User: My target is the ribosomal processing cysteine protease Prp from Anaerococcus, possibly just one domain of it, and I have an 87-residue minibinder.

Target: MIDVTLLIKKEKRLGFAIKGHANFDQHGYDIVCAAVSILSYTAVNTLDYYEIDFDFFDDENEMKVSLKNSNEKSEIILNNFEIGIKTLLTNYNEYVNLNYREV

Starting binder: MTKREERRKLLRSFRFTDRKLQKRMVAIQREMARAADDDDDDDDDFGPFGPGNGFPFSPLIALLVILEQLLKRLERVRKKQLKKVDD

In silico complex, binder last:
């Protein structure tokens, strides 16, 4: 199971965290993990392209992206990421979970 | 945490991202190998010429290319992160 968490403060998106991994032994996990990686690292690269200040850290527990402040561009980029994950949930909800955490 | 320790933590993060995406690419390559084996019958020995040379594009190959390019594009993010630590 891949757990995707959107980080929320005062109804604004301030980032996301992703836990869990594809398991070679489970059919379809590798494709879903690749899709999540595409969505998440595209979001990171897009935040960077628009020169938004963010922290990005990746380790054995999670991939985490966080902003201290939101702006109009970061809201659009993180909303796009959220929509991408929701699109995966339509057909792959046994592999991916989306939840929200107030920060 | 000192600047030296922050830089070292950041470099470990870069290595984790590299290994994670490389493992995902290896997993996709294994799926491509399984698909090739399942597709075989005993008399199917027509060499390297499959159906037409119009680039039959495997979705799995597309995923490999995209993951590799995502990793390459992170270089700009990594330079910015290192600069923030060094400042």

Where do they meet?

Model: The binder's two helices lie against a helical stretch of the target, from Asp30 to Tyr49, and a neighbouring strand with its loops, from Asp53 to Glu60. The site mixes hydrophobic and acidic side chains. All structures and outcomes here come from a computational model, so they are plausible but untested predictions.

User: Taking the best design so far as the template each time, what does the binder mutation R24D do?

Model: Predicted binding is essentially unchanged. In the first helix, Arg24 rests against the target's Cys33 and hydrogen-bonds to Ser37. Aspartate keeps that bond and touches Ala34 instead, so this template seems to tolerate the charge reversal.

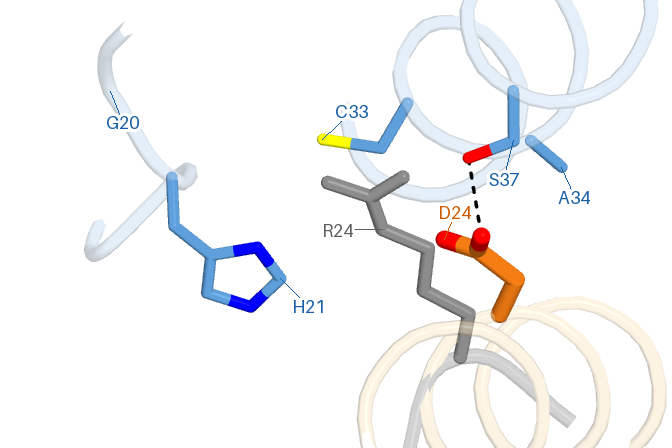
R24D near the target's Cys33, Ala34 and Ser37, with the old side chain gray, the new one orange and target residues blue. Only one of the repeated predictions is pictured each time, with dashes for its possible hydrogen bonds; the description keeps to bonds found in a majority of the models.

User: And I28V, a turn further along?

Model: It performs about like the template in silico. Ile28 only grazes the target's Ala34, and the smaller valine grazes Ile31 and Ala34, so there is probably little packing to lose.

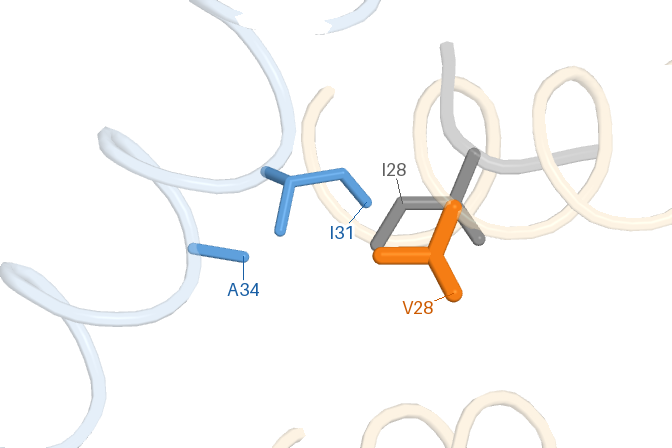
I28V beside the target's Ile31 and Ala34.

User: What about L63M, in the second helix?

Model: This variant is predicted to bind more tightly and becomes the template. Leu63 sits against the target's Ile31 and Ala34, while methionine also reaches Ala35 and Ile38. Its longer, flexible side chain probably covers this hydrophobic patch better. The binder's Leu67 also meets Ile38, though it does so in both earlier variants without benefit.

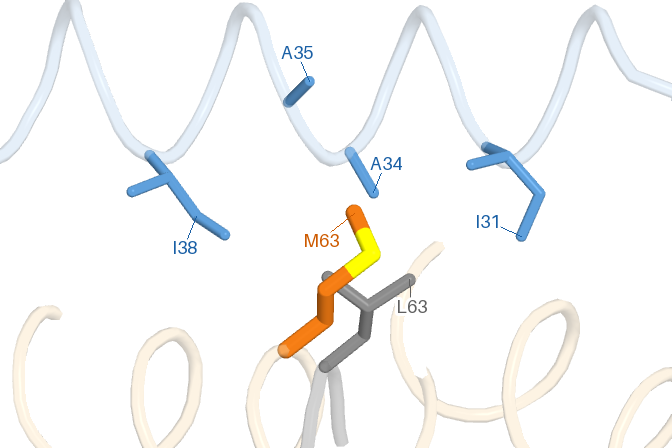
L63M with the target's Ile31, Ala34, Ala35 and Ile38.

User: How does R73G fare?

Model: It outperforms the template in silico and is carried forward. Arginine and glycine both just brush the target's Asn45, so local contacts don't explain the gain. Elsewhere, the binder's Ser13 settles against the target's Phe56 and Asp58, and Phe14 against Phe56, while Gln81 lets go of Phe56. Removing the side chain may let the helices seat differently.

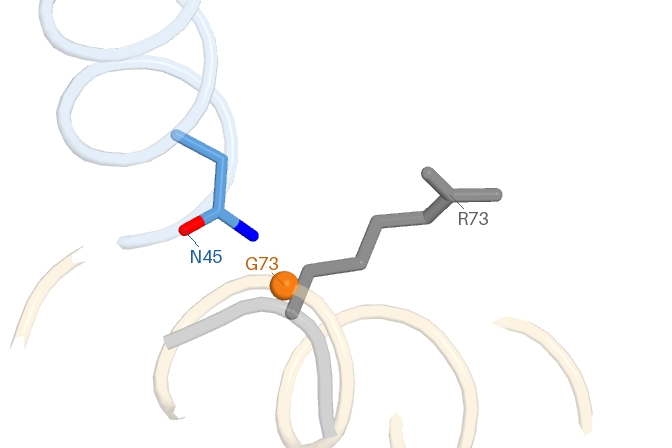
R73G next to the target's Asn45.

User: What happens with T17K/R24S?

Model: Predicted binding is sharply reduced, and the model cannot place the binder reliably. In the template, Thr17 lies against the target's Tyr41 and hydrogen-bonds to Asp58, while Arg24 contacts Cys33, Ala34 and Ser37. A long lysine may not fit threonine's space, but the two mutations' effects can't be separated.

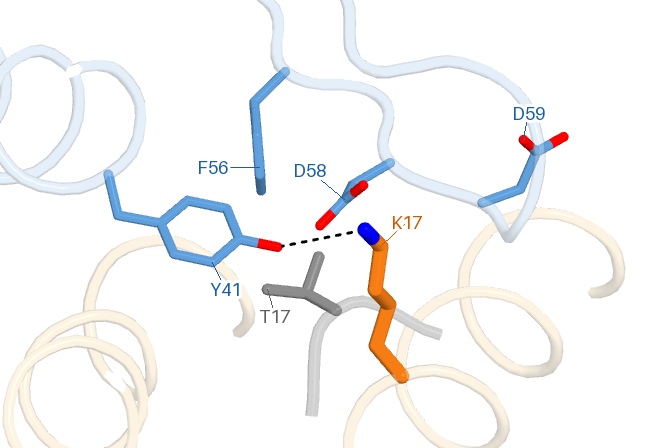
T17K with the target's Tyr41, Phe56, Asp58 and Asp59.

User: And R24D on the current template?

Model: Here it underperforms in silico. Aspartate again keeps the target's Ala34 and Ser37 and gives up Cys33, but now the new packing by the binder's Ser13 and Phe14 disappears too. The cost of losing arginine seems to depend on how the rest of the binder sits.

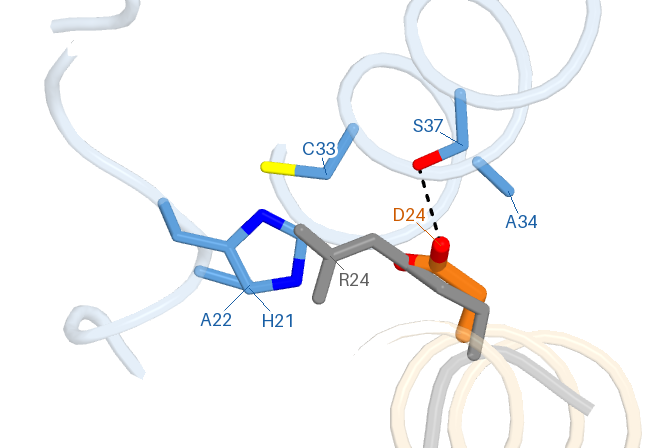
R24D with the target's His21, Cys33, Ala34 and Ser37.

User: What does L74F/V77T do?

Model: The variant is predicted to bind far more weakly, with no dependable bound structure. In the template's second helix, Leu74 lies against the target's Tyr41 and Asn45, and Val77 against Val44, Asn45, Asp48 and Phe54. Phenylalanine could crowd the interface, and threonine puts a hydroxyl against partly hydrophobic surface. Either or both could be responsible.

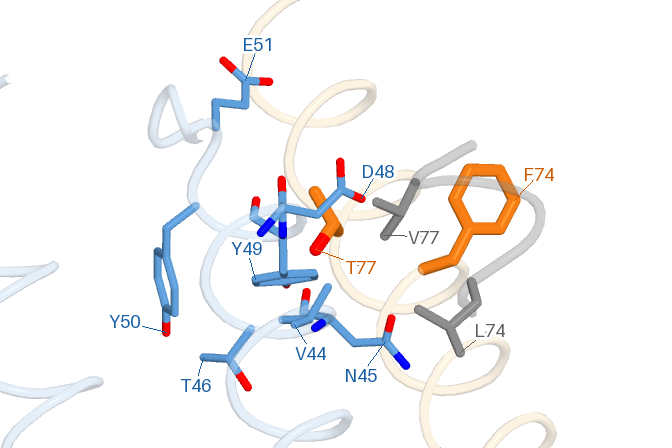
L74F/V77T laid onto the template's pose, near the target's Val44, Asn45 and Asp48.

User: How about F16T, in the first helix?

Model: It underperforms by a wide margin in silico. Phe16 spans the target's Asp58, Asp59 and Glu60, whereas threonine falls short of Glu60. The binder's Lys20 shifts toward Asp59 and Glu60, losing its hydrogen bond to Tyr41, and Ser13 and Phe14 leave Phe56. The broad ring probably helps seat this helix along the strand.

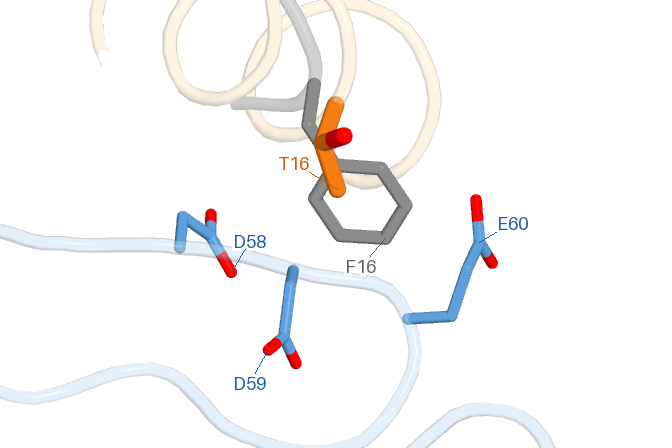
F16T against the target's Asp58, Asp59 and Glu60.

User: Does K23R make a difference?

Model: Predicted binding stays about level, so the template stands. Neither lysine nor arginine makes a lasting contact with the target here, and the charge is the same.

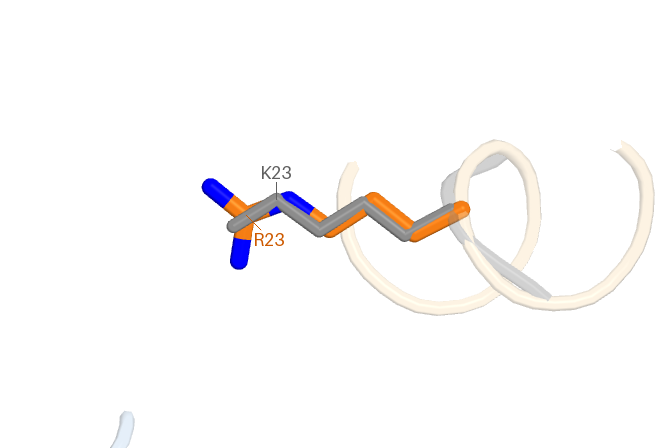
K23R, with no target residue close enough to draw.

User: What about R24S/L70N?

Model: Predicted binding is reduced. Ser24 keeps the target's Ala34 and Ser37 but loses Cys33. In the second helix, Leu70 nestles against the target's Ile38, Tyr41 and Thr42; asparagine stays on Tyr41 and hydrogen-bonds to Thr42 and the Ile38 backbone. The binder's Ser13 and Phe14 again leave Phe56. That echoes R24D on this template, but neither mutation is tested alone.

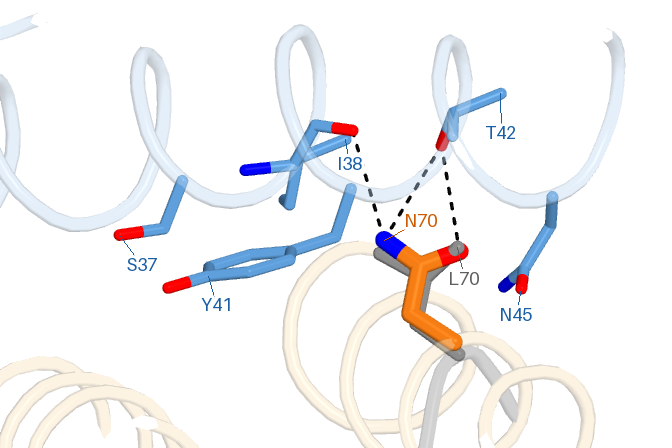
L70N, from R24S/L70N, with the target's Ile38, Tyr41, Thr42 and Asn45.

User: And A27T?

Model: It matches the template in silico. Alanine and threonine both touch the target's Asp30 from the first helix, and the added hydroxyl finds no new partner.

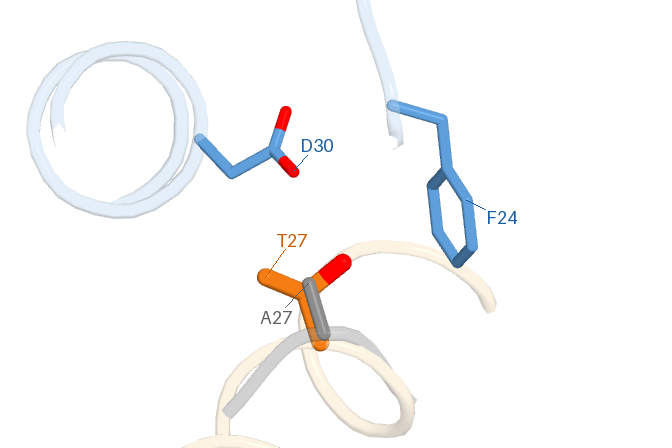
A27T near the target's Phe24 and Asp30.

User: What does G73A do?

Model: The variant is predicted to bind more weakly, although alanine usually suits a helix better. Like glycine, it hardly touches the target's Asn45. However, the binder's Ser13 and Phe14 release Phe56 and Gln81 regains its backbone, much as with Arg73. Even a methyl group may disfavor the seating that glycine allows.

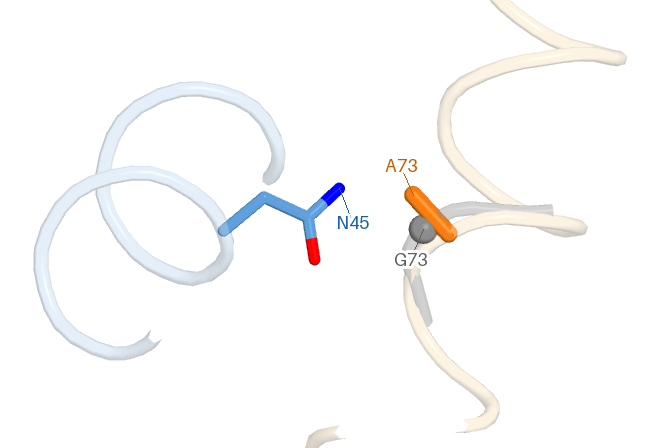
G73A next to the target's Asn45.

User: How does L70N/K80R fare?

Model: Predicted binding is improved, and this becomes the template. Asn70 gives up leucine's packing on the target's Ile38, stays against Tyr41 and hydrogen-bonds to Thr42, whose hydroxyl suits an amide. Arg80 keeps lysine's packing and salt bridge with the target's Asp48. The binder's Leu74 trades packing on Asn45 for a hydrogen bond from its own backbone. Neither mutation can take sole credit, but asparagine is evidently acceptable with these partners.

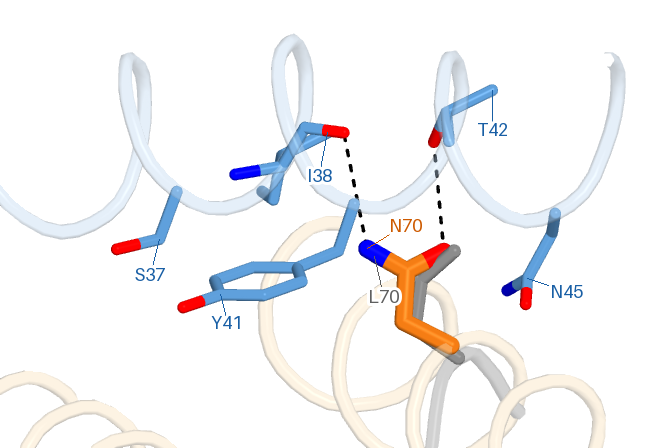
L70N, from L70N/K80R, with the target's Ile38, Tyr41, Thr42 and Asn45.

User: What about P59V?

Model: There is no real change in predicted binding. This position lies early in the binder's second helix, and neither proline nor valine consistently reaches the target.

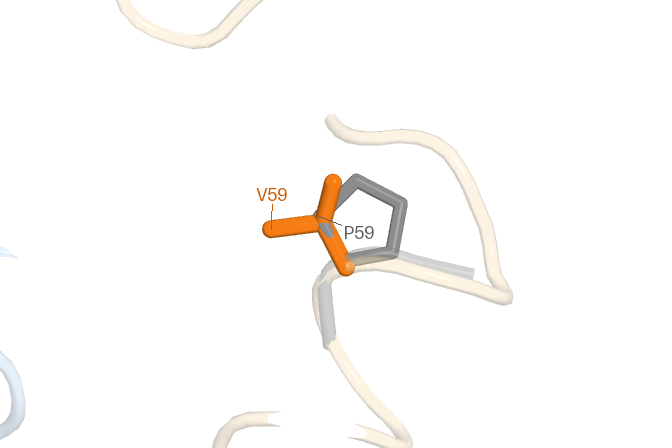
P59V, with no target residue within drawing range.

User: And F16T/R24D together?

Model: The pair underperforms the template in silico. Thr16 loses the target's Glu60, Asp24 loses Cys33, and the binder's Ser13 and Phe14 come away from Phe56. The drop is milder than for F16T alone on the earlier template. New contacts might cushion it, including the binder's Leu10 against the target's Phe57 and a salt bridge from Arg19 to Glu60.

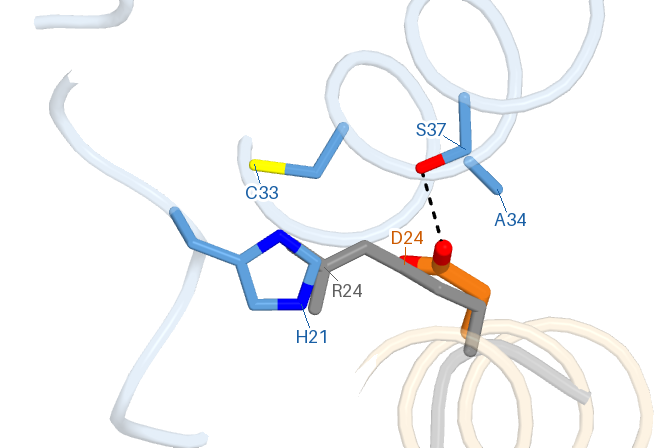
R24D, from F16T/R24D, with the target's His21, Cys33, Ala34 and Ser37.

User: What does K23R/A27T do?

Model: Predicted binding is about the same, as with each mutation separately. Arg23 has no stable partner on the target, and Thr27 touches the target's Asp30 just as alanine does.

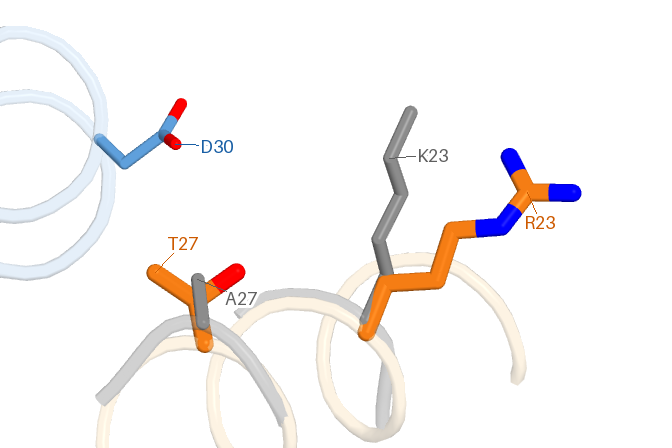
K23R/A27T, with the target's Asp30.

User: Which design is best overall, and what does this target want?

Model: The best carries L63M/L70N/R73G/K80R. It has a confidently modelled interface and is predicted to bind far more tightly than the starting binder.

Final binder: MTKREERRKLLRSFRFTDRKLQKRMVAIQREMARAADDDDDDDDDFGPFGPGNGFPFSPLIAMLVILEQNLKGLERVRKRQLKKVDD

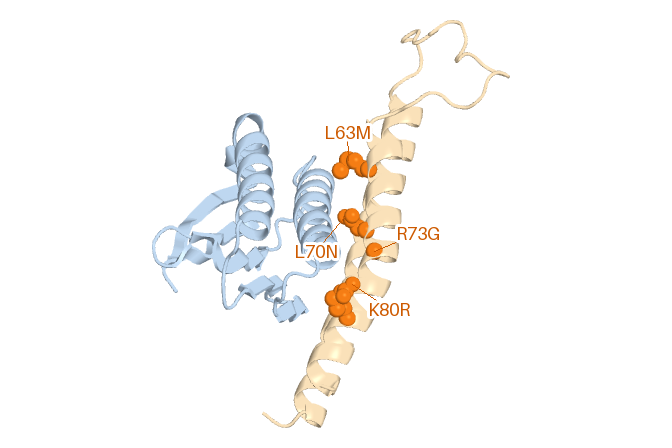
The final complex, with the target pale blue, the binder pale orange and side chains that differ from the start as orange spheres.

On the binder's first helix, the predictions favor a broad ring at 16, over the target's Asp58 to Glu60, and arginine at 24, by Cys33 and Ser37. The best design also keeps Ser13 and Phe14 against the target's Phe56, with Thr17 and Lys20 linking Tyr41 and Asp58.

On the second helix, they favor a long, flexible hydrophobic side chain at 63 for the target's Ile31 to Ile38 patch, and glycine at 73. Asn70, bonded to the target's Thr42, is favored in combination with Arg80. Aliphatic Leu74 and Val77 cover the target's Tyr41, Val44 and Phe54, while basic Arg76, Arg80 and Lys84 meet its Asp48, Asp53 and Asp55.

The tested mutations at binder positions 23, 27, 28 and 59 matter little. The predictions argue against threonine at 16, alanine or arginine at 73, aspartate at 24 once Met63 and Gly73 are present, and the combinations T17K/R24S, R24S/L70N and L74F/V77T.